Scientist: The target is the Ras GTPase-activating-like protein IQGAP1: MCCLFELLGLAAVTRINAAIRMGNSEKTMAEMMNPEAQLPEVYAFAADLYQKELATLQQQSHDGNLTHLELSVAVEMFSSVALINRALDSGDVSTVWKQ

The starting nanobody, numbered sequentially, is: QVQLVESGGGSVQPGESLRLSCQASGRAISEFAVAWYRQAPGKQRELVARISLSGRAAYGDSAWGRFTISRDNTRNTVYLQMTSLNVEDTAVYYCNGLGLSSSPDRRFLTYWGRGTQVTVSS

Colleague: All structures and binding outcomes here are computed predictions, not measurements.

Scientist: Binder residue L53 meets target E76, A58 touches target F5, and L100 nestles against target L57, A74, M77 and F78. Is binding lost with L53S/A58I/L100Y?

Colleague: Yes, predicted binding declines sharply, and no reliable pose emerges. Tyrosine may overfill the leucine's hydrophobic site, though any of the mutations could be responsible.

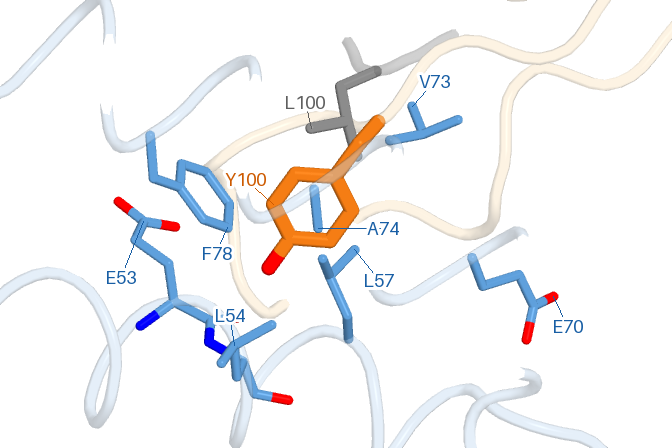
L100Y overlaid on the earlier pose, with the old side chain gray, the new orange, and target residues, including L57, A74 and F78, blue. Throughout, dashed lines are the polar contacts of just the one model drawn; some don't hold up in repeat predictions, and the text doesn't count them.

Scientist: R50 touches target F5 and L69, and S54 hydrogen-bonds to target E76. R106 forms a salt bridge with target E53 and contacts L57, Q60 and F78. Is R50N/S54V/R106N a poorer binder than the incumbent, our best design so far?

Colleague: Yes, far poorer in the prediction, with no dependable pose. Losing serine's hydroxyl and arginine's charge may leave both target glutamates without partners.

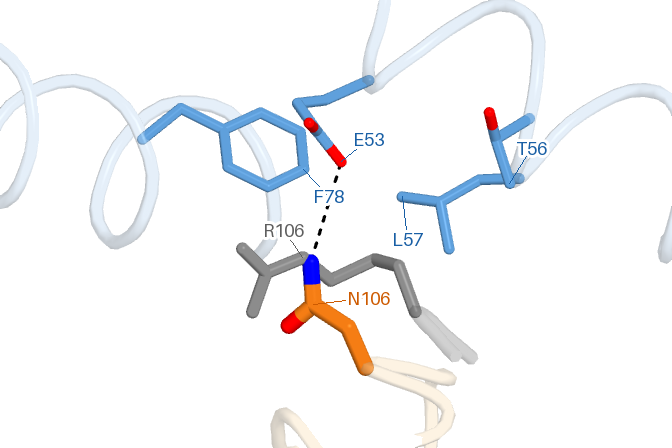
R106N beside target E53, T56, L57 and F78.

Scientist: R50K/L53Q/R106N replaces those same arginines and the leucine against target E76. Which binds more tightly, variant or incumbent?

Colleague: The incumbent, by a wide predicted margin. K50 hydrogen-bonds to target H68 and N106 to target E53, while Q53 only grazes the surface. These polar contacts apparently cannot replace the lost packing and salt bridge.

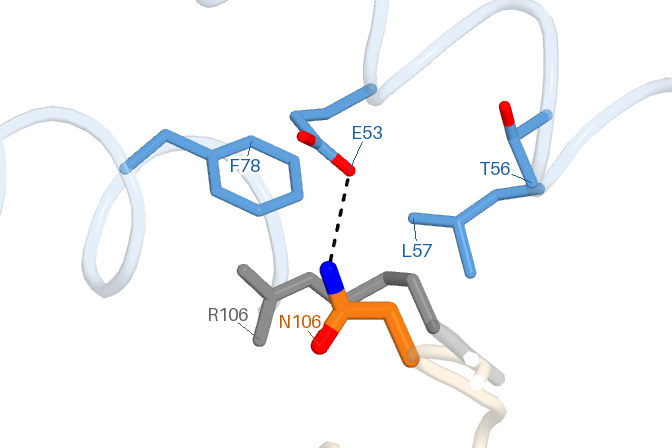
R106N with target E53, L57 and F78.

Scientist: S52 brushes target E76, S103 has no stable contact, and F108 rests on target L57, E70 and A74. What's the verdict on S52M/S103T/F108M?

Colleague: Unfavorable: much weaker predicted binding, and an uncertain pose. Flexible methionine may be a poor substitute for the flat ring at 108.

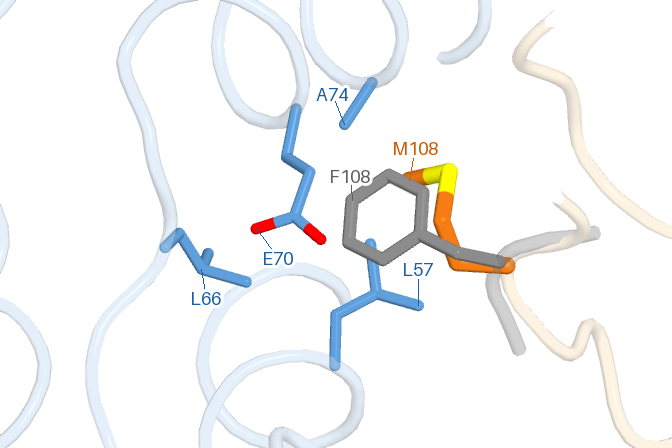
F108M near target L57, L66, E70 and A74.

Scientist: A58E/L98F/R106I changes the alanine on target F5, the leucine on target L69, E70 and V73, and the arginine paired with target E53. Where does it stand?

Colleague: Ahead in predicted binding, so it becomes the incumbent. The pose shifts: E58 has no lasting contact, F98 keeps the leucine's partners, and L53 gains target V73. I106 lies against target T56, L57 and F78, retaining the backbone hydrogen bond to Q60. The salt bridge is dispensable here, perhaps because hydrophobic packing compensates, but no single mutation can take the credit.

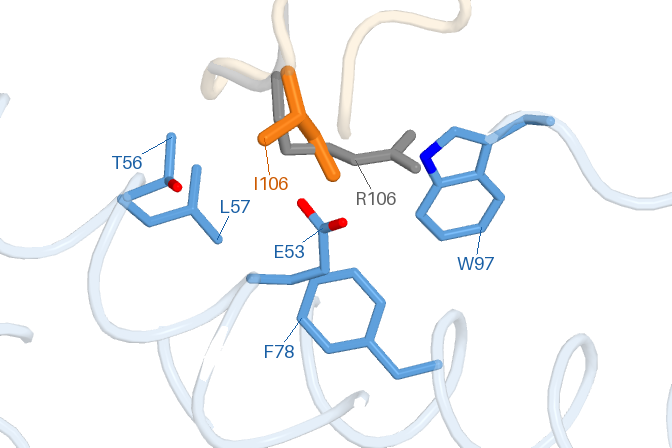
R106I among target E53, T56, L57, F78 and W97.

Scientist: L53F/F98H/I106K alters both new packing residues, plus the leucine on target V73 and E76. Is binding increased, decreased or unchanged?

Colleague: Greatly decreased, as modelled. F53 adds target M77, but H98 keeps only target L69, and K106 only its backbone bond. More polar side chains seem to cover these hydrophobic patches poorly.

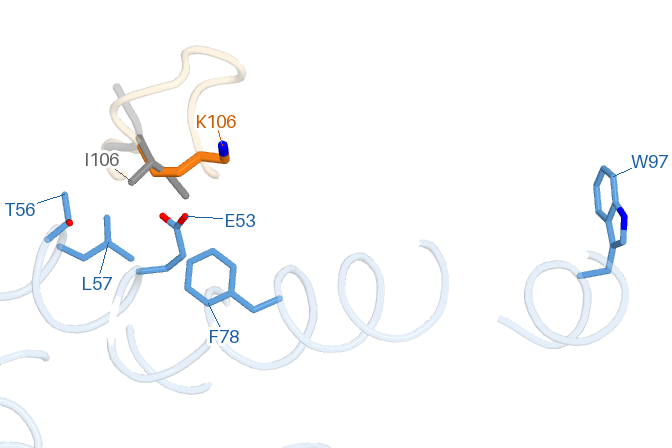
I106K beside target T56, L57 and F78.

Scientist: R50 now touches target L69, S52 skims target E76, and R107 skims target L57 and Q60. Is binding lost with R50F/S52I/R107D?

Colleague: Yes, predicted binding falls steeply. Without a trustworthy pose, contacts cannot say whether the hydrophobic substitutions or the charge reversal matter more.

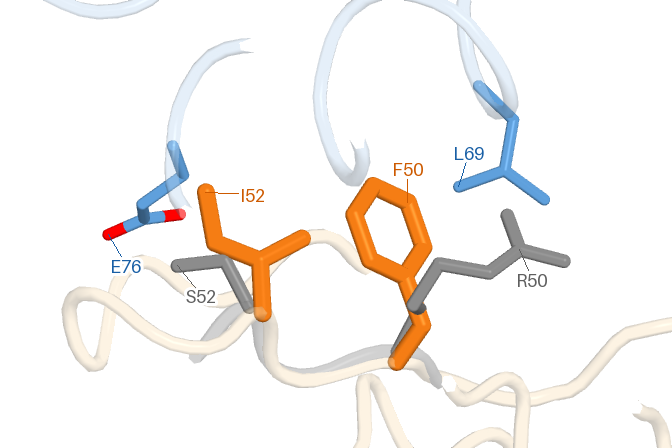
R50F/S52I overlaid on the earlier pose, near target L69 and E76.

Scientist: L53 and S54 engage target E76, while F108 contacts target L57, L66, E70 and A74. Is L53Y/S54I/F108Y a poorer binder?

Colleague: Yes, it is predicted to be much poorer, with its placement unresolved. Isoleucine cannot make serine's side-chain hydrogen bond, and Y108 may bury an unpaired hydroxyl.

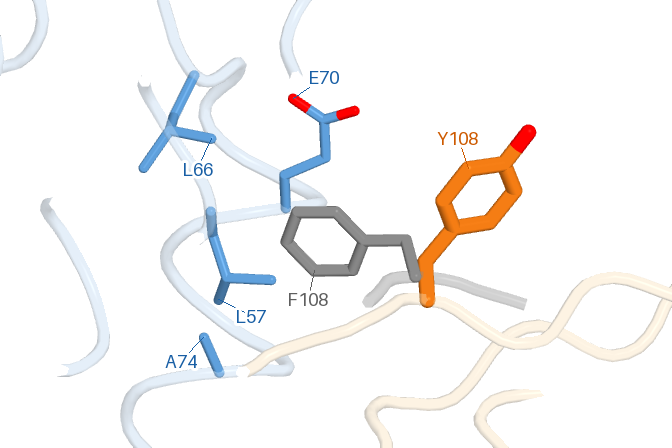
F108Y overlaid on the earlier pose, near target L57, L66, E70 and A74.

Scientist: L53Y/S54T/G99D changes that same pair at target E76 and a glycine grazing target V73. Which binds more tightly, variant or incumbent?

Colleague: The prediction strongly favors the incumbent and gives the variant no clear pose. Aspartate may put a costly charge beside the target's valine.

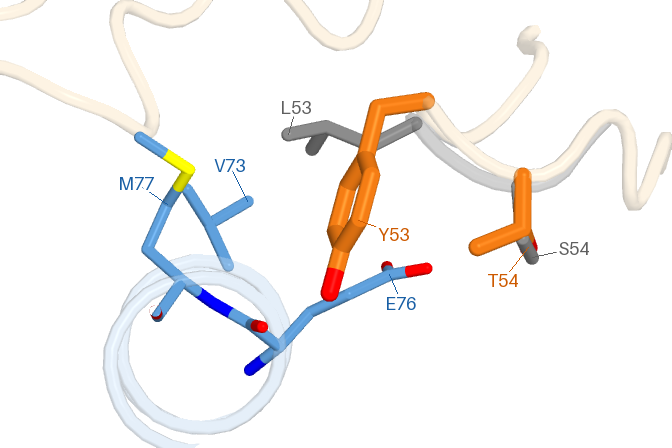
L53Y/S54T overlaid on the earlier pose, near target V73, E76 and M77.

Scientist: What's the verdict on G99S alone, at that glycine beside target V73?

Colleague: Unfavorable: weaker predicted binding. S99 makes no stable contact, and L53 loses target V73, although I106 gains target E53. The CDR3 loop may need glycine's small size or backbone freedom here.

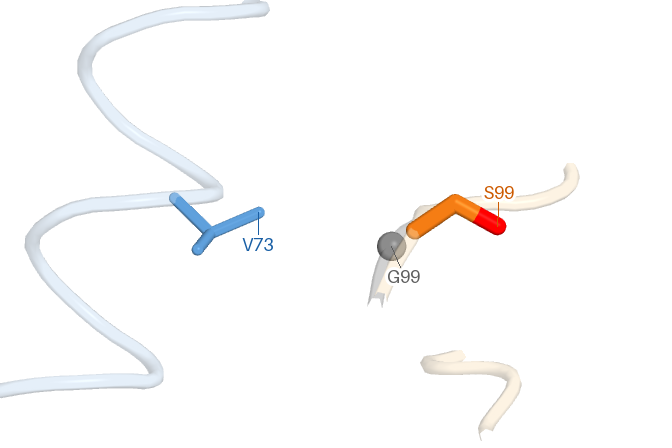
G99S next to target V73.

Scientist: S54N/F98Y/G99D changes that glycine, the serine bonded to target E76, and the ring on target L69, E70 and V73. Where does it stand?

Colleague: Far behind in predicted binding, with no convincing pose. Since replacing G99 alone hurts, its loss plausibly contributes.

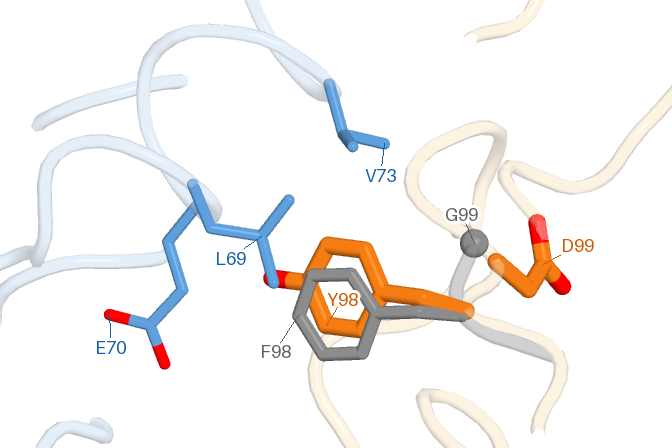
F98Y/G99D overlaid on the earlier pose, near target L69, E70 and V73.

Scientist: A33 lightly touches target V73, while R50 and F98 share target L69. How would you classify A33Y/R50Y/F98G?

Colleague: Predicted binding is greatly decreased. In a different pose, both tyrosines reach target M77, with Y33 hydrogen-bonding to target S80 and Y50 to E76. G98 loses contact, and the new interactions probably cannot offset the missing ring.

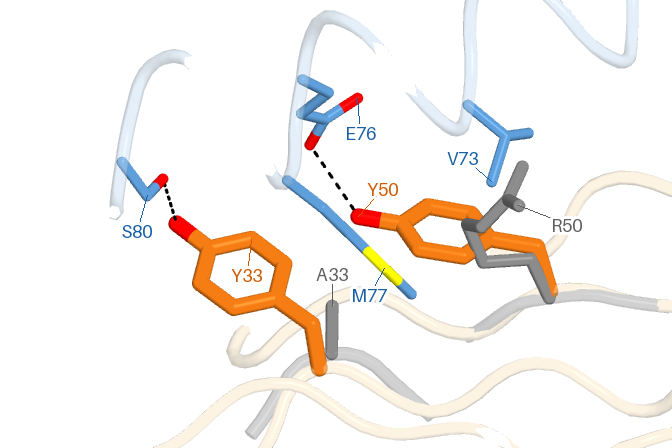
R50Y/A33Y near target V73, E76, M77 and S80, with the old binder overlaid on the new pose.

Scientist: D105, in CDR3, has no persistent target contact. Is binding lost with D105G?

Colleague: No, predicted binding is gained, and D105G joins the incumbent. G105 has no stable contact either, but I106 gains target E53 while L53 loses target V73. The effect looks indirect: glycine may relax the loop or remove repulsion from the target's glutamates.

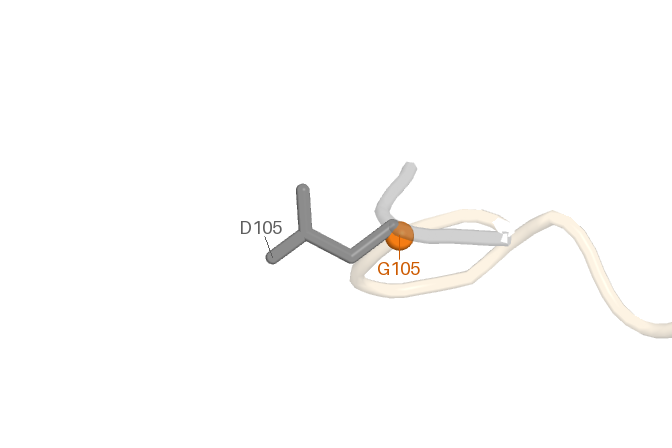
D105G, with no target residue close enough to draw.

Scientist: A33 brushes target V73, I106 covers target E53, T56, L57 and F78, and F108 sits by target L66 and A74. Is A33V/I106R/F108L a poorer binder?

Colleague: Yes, far poorer as computed, without a reliable pose. The starting design accommodates R106, so suspicion leans toward the lost ring at 108 or added bulk at 33.

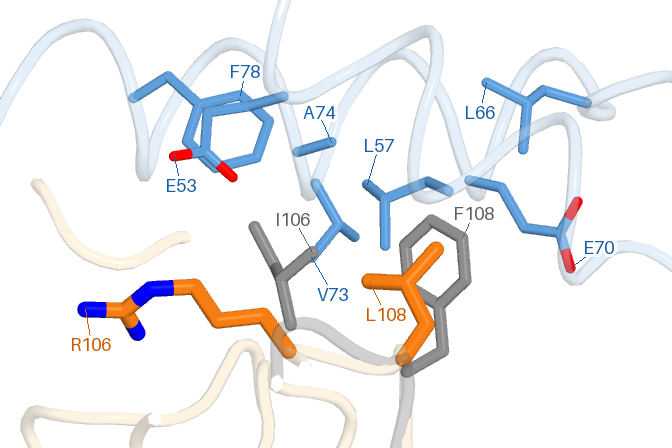
I106R/F108L near target E53, L57, L66, A74 and F78.

Scientist: L53 touches target E76, F98 spans target L69, E70 and V73, and L100 meets target L57, M77 and F78. Which binds more tightly, L53F/F98Y/L100I or the incumbent?

Colleague: The incumbent is predicted to. F53 adds target V73 and M77, Y98 hydrogen-bonds to target E70 but loses L69, and I100 trades target L57 for V73 and A74. Losing contact with those target leucines may outweigh the gains.

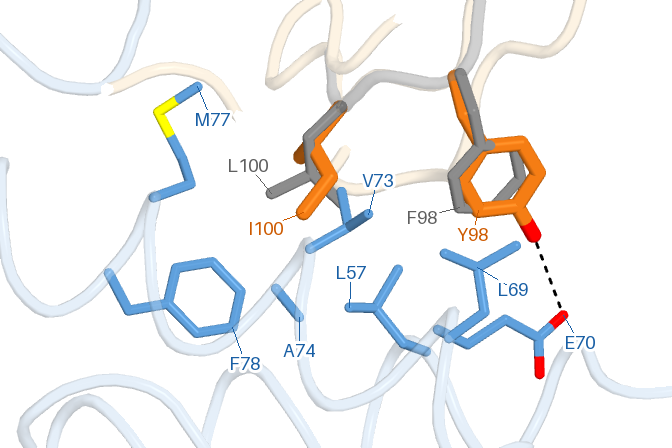
L100I/F98Y among target L57, L69, E70, V73 and F78.

Scientist: F98L/G105D/I106R restores starting residues at the ring on target L69, the contact-free glycine, and the isoleucine on target T56 and L57. What's the verdict?

Colleague: Unfavorable: weaker modelled binding. L98 keeps the same partners, and R106 regains its salt bridge to target E53 but loses T56. R50 adds a hydrogen bond to target H68, and L53 a backbone one to target E76. Undoing the helpful D105G could explain some or all of the decline.

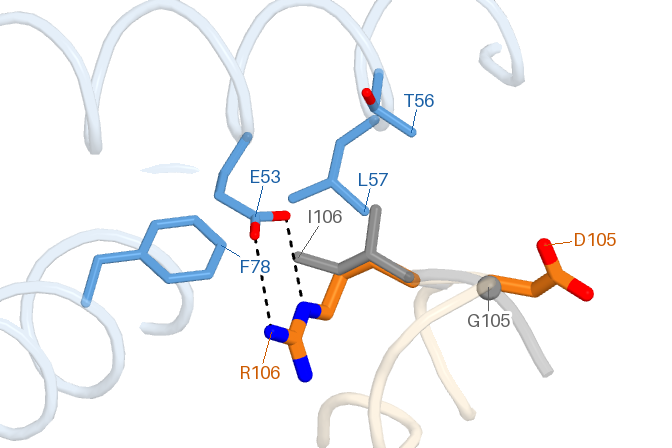
I106R/G105D near target E53, T56, L57 and F78.

Scientist: S52L/F98L/I106G changes that same ring and isoleucine, plus the serine skimming target E76. Where does it stand?

Colleague: Far behind, by prediction. The pose shifts, L52 and L98 keep their predecessors' contacts, G106 only grazes its patch, and F108 loses target L66. Position 106 probably needs a substantial side chain.

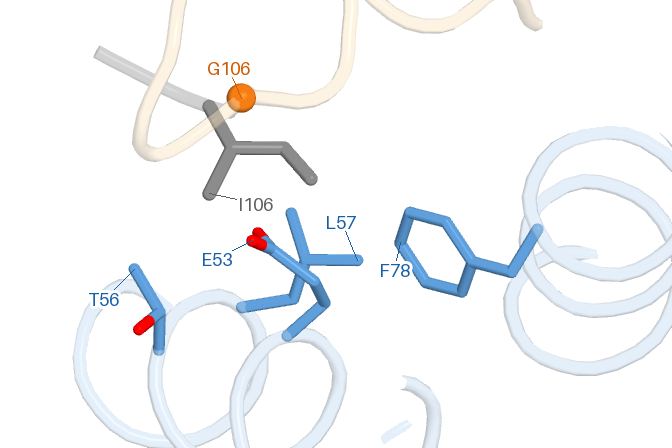
I106G beside target E53, T56, L57 and F78.

Scientist: E31 in CDR1, and P104 and L109 in CDR3, lack stable target contacts. How would you classify E31D/P104G/L109V?

Colleague: Predicted binding is increased, and these mutations are kept. D31 brushes target M77, G104 and V109 remain unengaged, and L53 regains target V73. Contacts explain little here, though the loops may settle more easily.

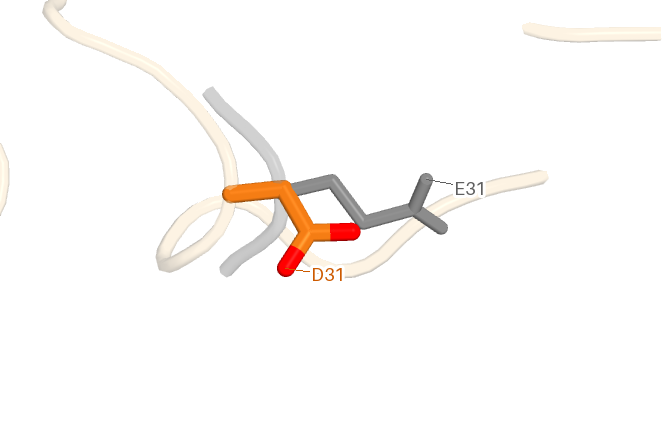
E31D, with no target residue near enough to show.

Scientist: Which design is best overall?

Colleague: The one carrying E31D/A58E/L98F/P104G/D105G/R106I/L109V, with a confidently modelled interface and far better predicted binding than the start: QVQLVESGGGSVQPGESLRLSCQASGRAISDFAVAWYRQAPGKQRELVARISLSGRAEYGDSAWGRFTISRDNTRNTVYLQMTSLNVEDTAVYYCNGFGLSSSGGIRFVTYWGRGTQVTVSS

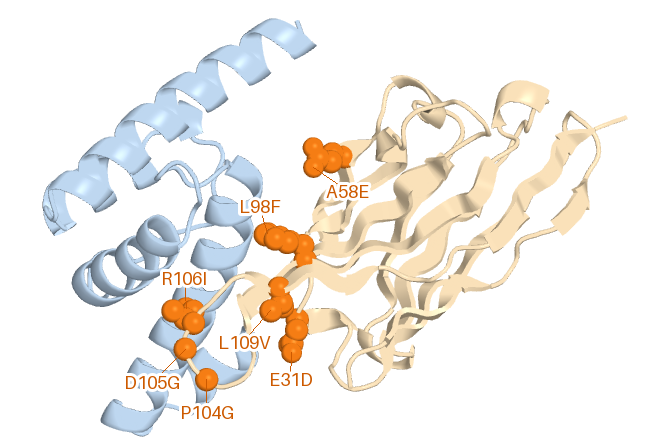
The final complex, with the target pale blue, the binder pale orange, and side chains differing from the start as orange spheres.

Scientist: What does this target want from a binder?

Colleague: The predictions favor hydrophobic CDR3 side chains across its helical surface: F98 on target L69, E70 and V73; L100 on target L57, M77 and F78; I106 on target T56, L57 and F78, with a backbone bond to Q60; and F108 on target L57, L66, E70 and A74. In CDR2, small, polar S54 hydrogen-bonds to target E76, L53 packs alongside, and R50 rests on target L69. Glycine is favored at binder positions 99 and 105, the only ones changed in isolation.

The predictions disfavor variants that strip those packing side chains, make them more polar, or replace S54, although that evidence comes from combined mutations. Extra hydrogen bonds or a restored salt bridge do not appear to make up for lost packing.